The target was a WG repeat-containing protein from Alphaproteobacteria.

Target sequence: MLTFRIPLLVLTALLFTVQGAWAADHCAAVNSQKGWQTLSLPNGKIRKVGYSGKWSVINGLYKPVGPRGYSGKDAKALGPLYGYKFDQSYAFGEMLVRDQAGRIVPFAEFAALAVNARDPAGTYAFRINDKNIALWDNKGTIRVCISMR

Starting minibinder sequence: GVKPLTKAEKEDFRDQIPGLVKKILKLLAKVEKKQAKGPTDELDDIAAQAKARMAEGIELFRKDFSGLSPAAVQAKLDAIDKKLDALEKRLAQ

Modelled complex:
Amino acid sequence: MLTFRIPLLVLTALLFTVQGAWAADHCAAVNSQKGWQTLSLPNGKIRKVGYSGKWSVINGLYKPVGPRGYSGKDAKALGPLYGYKFDQSYAFGEMLVRDQAGRIVPFAEFAALAVNARDPAGTYAFRINDKNIALWDNKGTIRVCISMR
Amino acid sequence: GVKPLTKAEKEDFRDQIPGLVKKILKLLAKVEKKQAKGPTDELDDIAAQAKARMAEGIELFRKDFSGLSPAAVQAKLDAIDKKLDALEKRLAQ
């Protein structure tokens, strides 16, 4: 009689484990006032990369933007401050992604290619394209969520 | 009273704010470099006052320079610039 109780408990634990795996979103709240902020992905496949929220590179001076950063008139107005971009190859305020191999790409490119990654497991890092000395005047958070299979 | 600023006057004053921000960030970078060799209360005060000058500039911008003549706006921007120059001199000592 005691032996049948042990198998039942093991089955119940496995069912809870499987149910936990169904909510396999991995999210990071990327704060505009911090440098590289990490998110680790498990073994598996990326199903979807999404985001929500906006941030500003100077609170009260420039309107909040999404992860593509500033463009048009606001980008032109930021011209005197371009030396304070973290990476000169990308837009001011753009979300940058450092992949597990250490490569830096813009978030839009990462999101577009992620579902095709052969082995996406590992540590990724995210940041605003704004130099560390200039982060203190930023505002806002962009939340990134990566759905895994 | 005070005549409203023209669109051109407002744009001219708005265009001066990023230059002041750049000056503030340059000053803060110099303070950070010196703090790496040894933080002091004087360096902390210089950094705090530089950030206060940024808040003043942003407040003028946020209010769209309301209630001020062109000369009064320029005087406030010039005062911020002079205070930054004074902080630069304190830092150089």

Every structure and outcome below reflects a computed prediction of the interface, not a laboratory measurement.

## Mutant 1: L25->F

The L25->F mutant was predicted to bind better than the starting design and became the template, the design on which further mutations were made. In the binder's first helix, L25 had contacted target loop residues Y84 and A134. Phenylalanine kept both and also reached L81, W136 and D137, suggesting that the larger ring filled this site more completely.

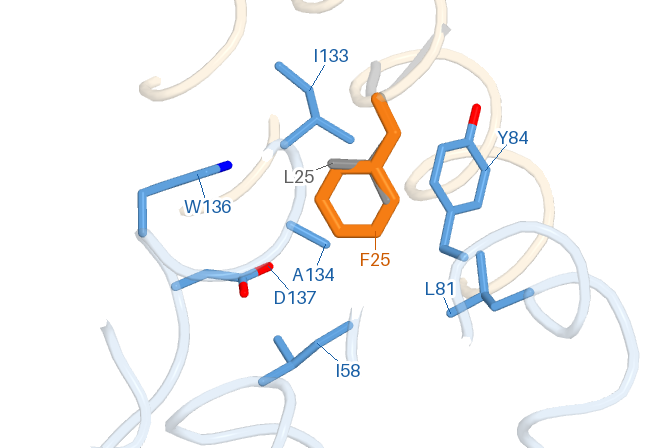
L25->F near target L81, Y84, A134, W136 and D137, with the old side chain gray, the new one orange and target residues blue. Each close-up shows one of several predicted models, with close polar atoms joined by dashes; the text follows the consensus of the predictions, so the two can differ.

## Mutant 2: M54->L

M54->L was neutral for predicted binding and was not kept. In the binder's second helix, methionine lay against target W136, while leucine also touched target I58 and D137. Exchanging one nonpolar side chain for another thus widened the contact without an evident benefit.

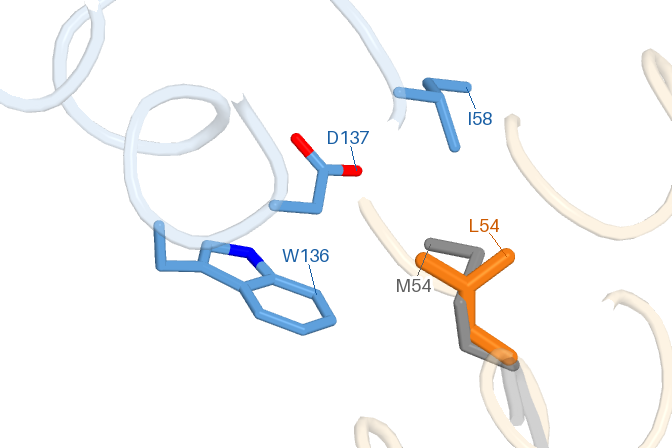
M54->L beside target I58, W136 and D137.

## Mutant 3: I58->Q

Introduced into the template, I58->Q preserved modelled binding but was not carried forward. Binder I58, in the second helix, rested on target loop residue G60; glutamine instead formed a hydrogen bond to the backbone of target N59. The polar contact may simply have offset the lost packing.

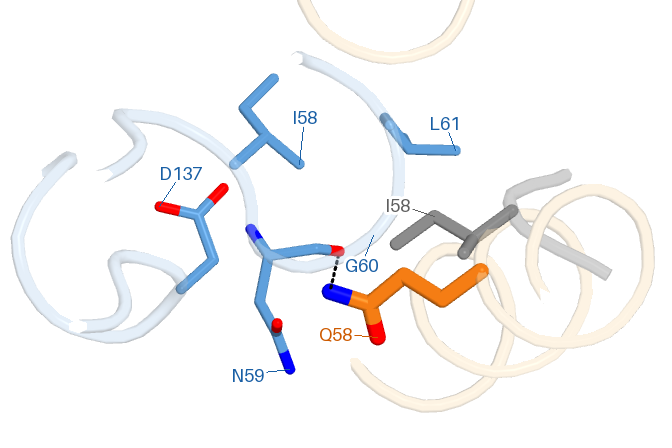
Binder I58->Q beside target N59, G60 and L61.

## Mutant 4: E32->Y

The predicted outcome of E32->Y was weaker binding, so the template retained glutamate. Both side chains contacted target I133 from the first helix, and the contacts did not explain the difference.

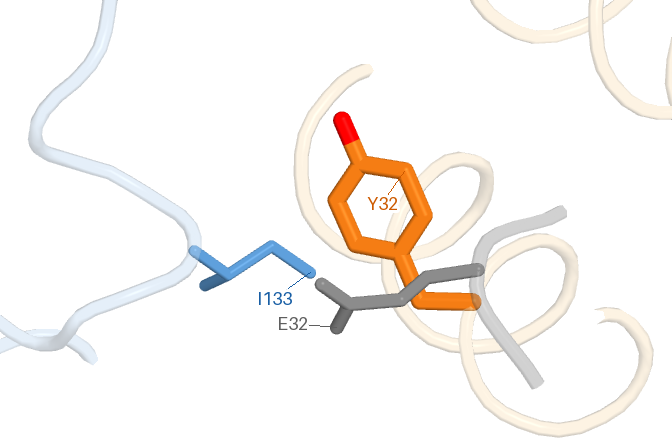
E32->Y next to target I133.

## Mutant 5: M54->H

The M54->H mutant performed far better than the template in the prediction and replaced it. Histidine maintained methionine's contact with target W136 and also met D137, forming a hydrogen bond to it. Because leucine had reached D137 without benefit, the hydrogen bond, perhaps aided by the flat ring, was the likelier cause. Elsewhere, binder E11 gained a salt bridge to target K73, and binder P18 gained contact with target L81.

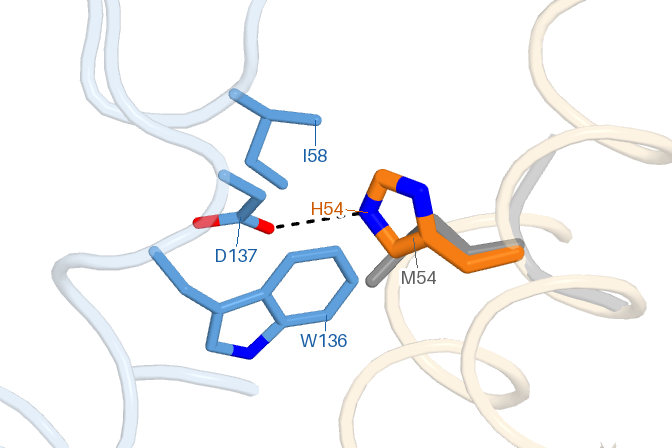
M54->H with target I58, W136 and D137.

## Mutant 6: P18->Y

P18->Y was strongly unfavorable for predicted binding and was discarded. Proline, in the first helix, sat against target helix residues P80 and L81. Tyrosine instead contacted target Y62 and A77, with a hydrogen bond to Y62. The binder also lost the contacts of E11, I17 and V21 with target K73, L61 and I58, respectively. The bulky ring probably displaced the helix from a close fit.

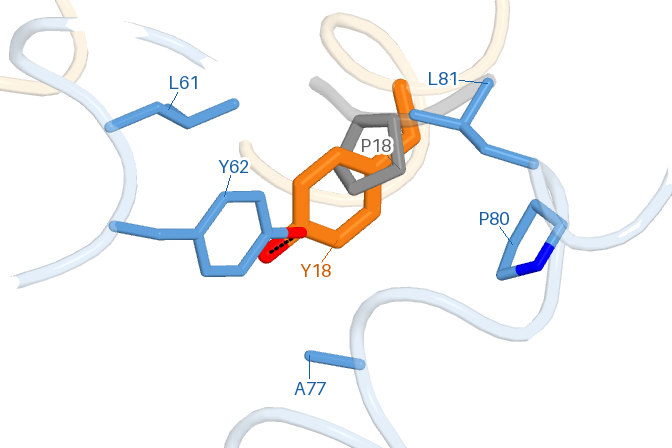
P18->Y among target Y62, A77, P80 and L81.

## Mutant 7: F61->W

Built into the template, F61->W loosened modelled binding and was not retained. Phenylalanine in the second helix touched target L61, and tryptophan extended this contact to Y62. However, the binder's E11 salt bridge disappeared, as did the contacts of P18 with target L81 and V21 with target I58. Accommodating the larger ring may have shifted the first helix.

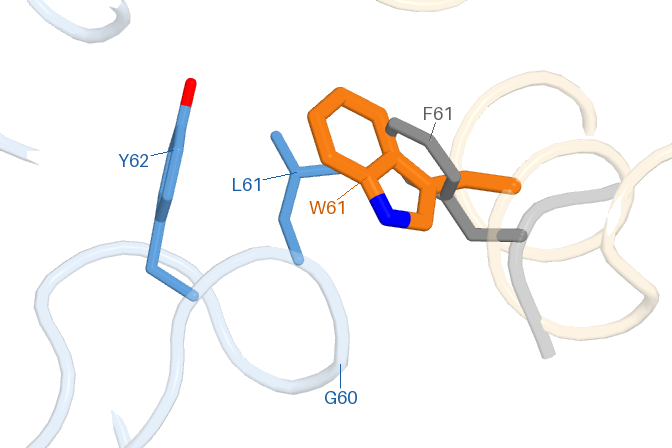
F61->W beside target G60, L61 and Y62.

## Mutant 8: D15->I

D15->I led to a loss of predicted binding strength, leaving the template unchanged. Aspartate in the first helix only grazed target A77, and isoleucine made no consistent contact with the target. A nonpolar side chain may have suited this position poorly, although so small a contact change offered little explanation.

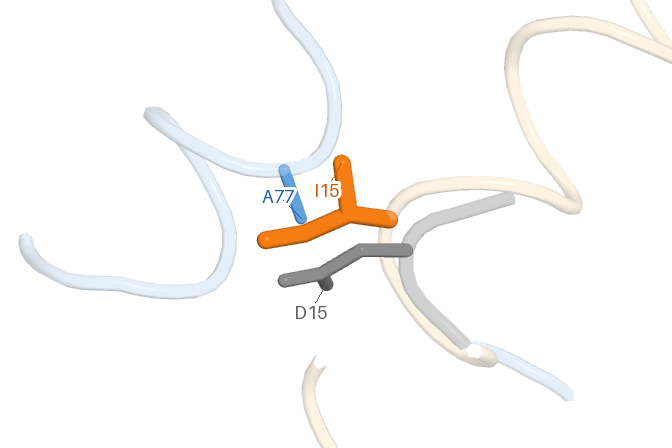
D15->I near target A77.

## Mutant 9: E11->D

The E11->D mutant was computed to bind on par with the template, which kept E11. The shorter acid preserved the salt bridge from the first helix to target K73, suggesting that either length served. Binder K7 also came close to the like-charged K73, with no evident net penalty.

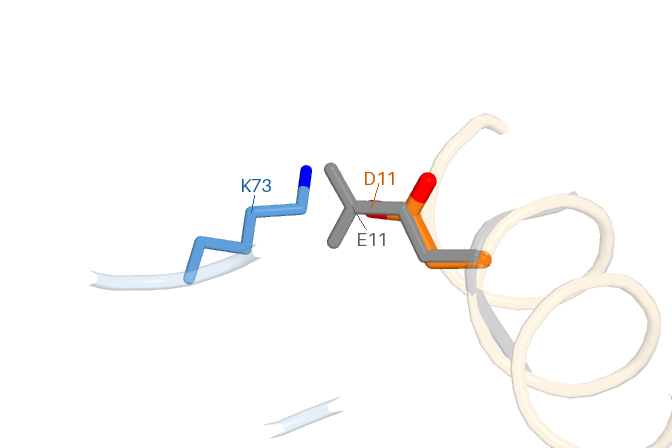
E11->D with target K73.

## Mutant 10: F61->D

F61->D was predicted to be neutral for binding and was not adopted. Aspartate contacted target L61 as phenylalanine had, despite being smaller and charged. An aromatic ring therefore appeared dispensable at this binder position.

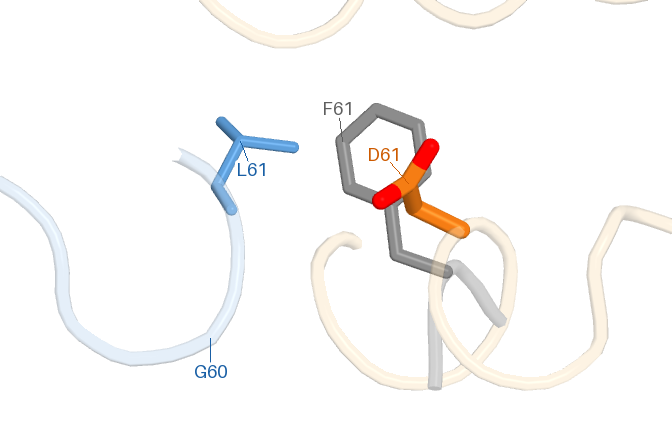
F61->D beside target G60 and L61.

## Mutant 11: F25->Y

Engineered into the template, F25->Y tightened predicted binding, and this mutant became the new template. Tyrosine retained the ring's contacts with target L81, Y84, A134, W136 and D137 and added a hydrogen bond to D137. Its hydroxyl probably accounted for the gain, giving the aspartate another partner alongside binder H54 without sacrificing packing.

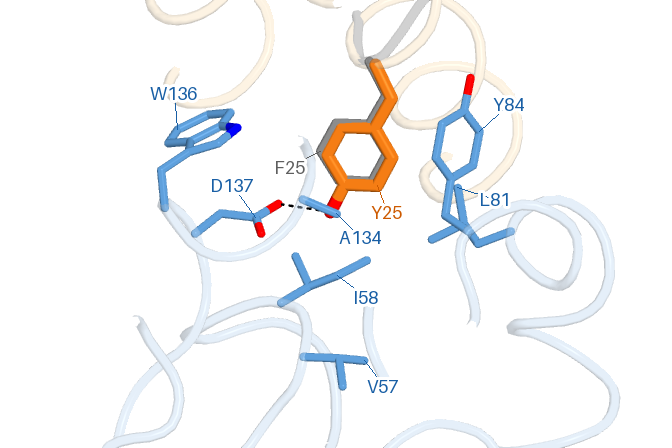
F25->Y among target L81, Y84, A134, W136 and D137.

## Mutant 12: I17->V

The computed outcome of I17->V was reduced binding, and isoleucine stayed. Both residues touched target L61 from the first helix. With valine, however, binder R14 lost its contacts with target L61 and Y62, and binder D15 lost the hydrogen bond it made to Y62 in the template, while binder K22 gained contact with target L81. The shorter side chain may have changed how the helix was seated.

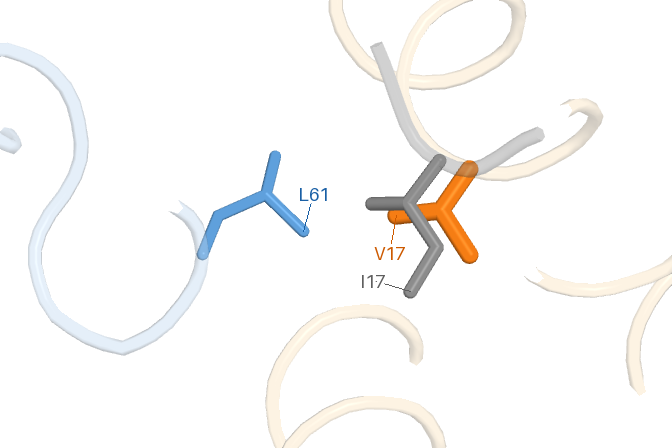
I17->V next to target L61.

## Mutant 13: I17->P

The I17->P mutant was predicted to perform far worse than the template and was dropped. Proline still touched target L61, and the contacts of binder R14, D15 and K22 changed as they had with valine. The larger penalty may have come from the backbone, since proline lacks an amide hydrogen and, directly before P18, could have distorted the helix.

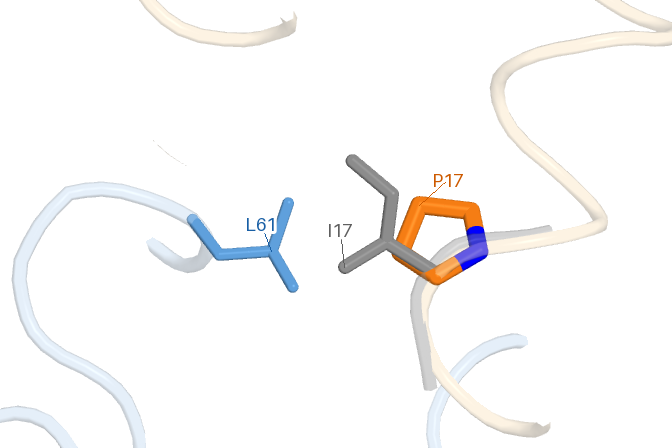
I17->P next to target L61.

## Mutant 14: K33->E

K33->E was neutral for modelled binding, and the template remained as it was. Neither side chain at this first-helix position engaged the target consistently, which probably explained why reversing the charge was tolerated.

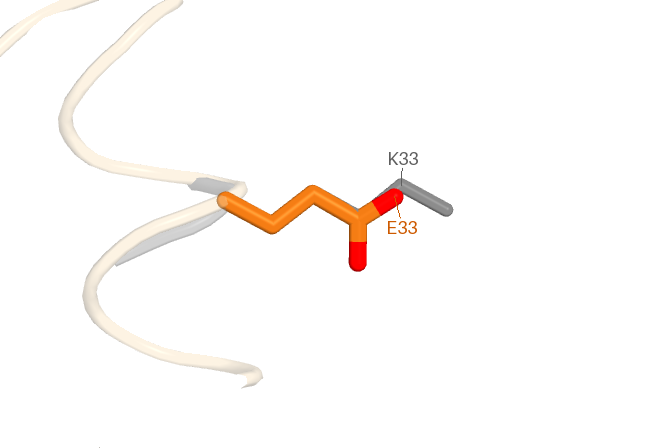
K33->E, with no target residue near enough to be shown.

## Mutant 15: F61->Q

Placed in the template, F61->Q weakened predicted binding and was not kept. Glutamine preserved the contact with target L61, and binder K22 reached target L81, but binder R14 and D15 lost their interactions with the target's L61 and Y62 loop segment. Those losses may have caused the decline. Removal of the ring alone was an insufficient explanation, because aspartate had been tolerated here in the preceding template.

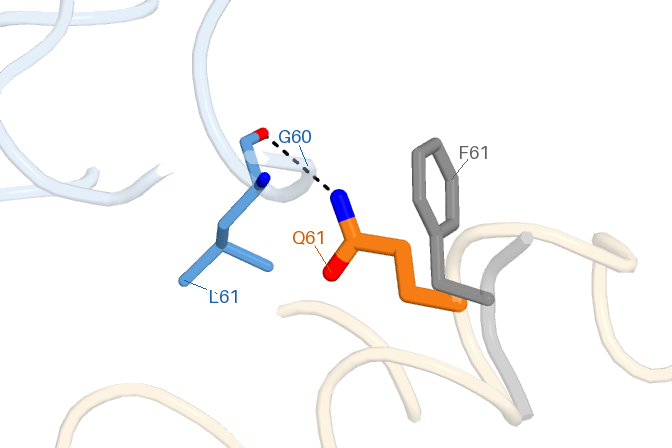
F61->Q beside target G60 and L61.

## Mutant 16: R14->P

R14->P resulted in lower predicted affinity and was not carried forward. Arginine in the first helix lay along target L61 and Y62, whereas proline had no lasting target contact. Binder D15 also lost its hydrogen bond to target Y62 and its contact with A77, and binder P18 separated from target L61. Both removal of the long side chain and backbone strain could have contributed.

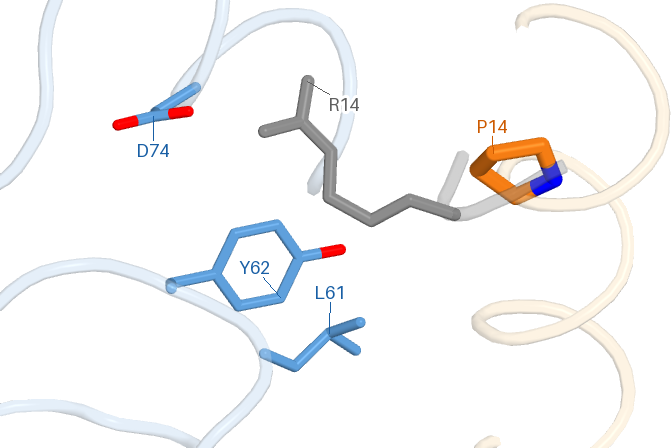
R14->P near target L61, Y62 and D74.

## Final design

The best design was mutant 11, which carried L25->Y + M54->H relative to the starting sequence. It was predicted to bind far better than the starting design, and its interface was modelled with confidence.

Final sequence: GVKPLTKAEKEDFRDQIPGLVKKIYKLLAKVEKKQAKGPTDELDDIAAQAKARHAEGIELFRKDFSGLSPAAVQAKLDAIDKKLDALEKRLAQ

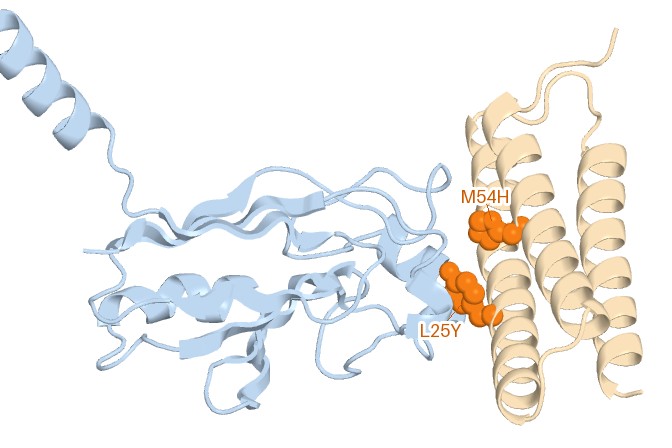
The final complex, with the target pale blue, the binder pale orange and the side chains from L25->Y + M54->H as orange spheres.

## What the predictions favored

The predictions favored binder rings that could both lie against target W136 and hydrogen bond to D137. At position 25, phenylalanine improved on leucine, and tyrosine improved on phenylalanine. At position 54, histidine gave a large gain where leucine gave none.

The binder's first helix carried most of the remaining interface. Around target L61, Y62, P80 and L81, the preferred residues were a long arginine at 14, aspartate at 15, isoleucine at 17 and a compact proline at 18. Either acid at 11 paired with target K73. Binder V21 and L28 supplied further nonpolar contacts but were not varied. In the second helix, position 58 accepted isoleucine or glutamine, and position 61 accepted phenylalanine or aspartate.

The changes to avoid were, above all, a bulky tyrosine at 18 and proline at 17, followed by proline at 14, isoleucine at 15, valine at 17, tyrosine at 32, and tryptophan or glutamine at 61. New contacts alone did not ensure better predicted binding: the gains came from ring side chains near target W136 and D137 that left the rest of the interface intact.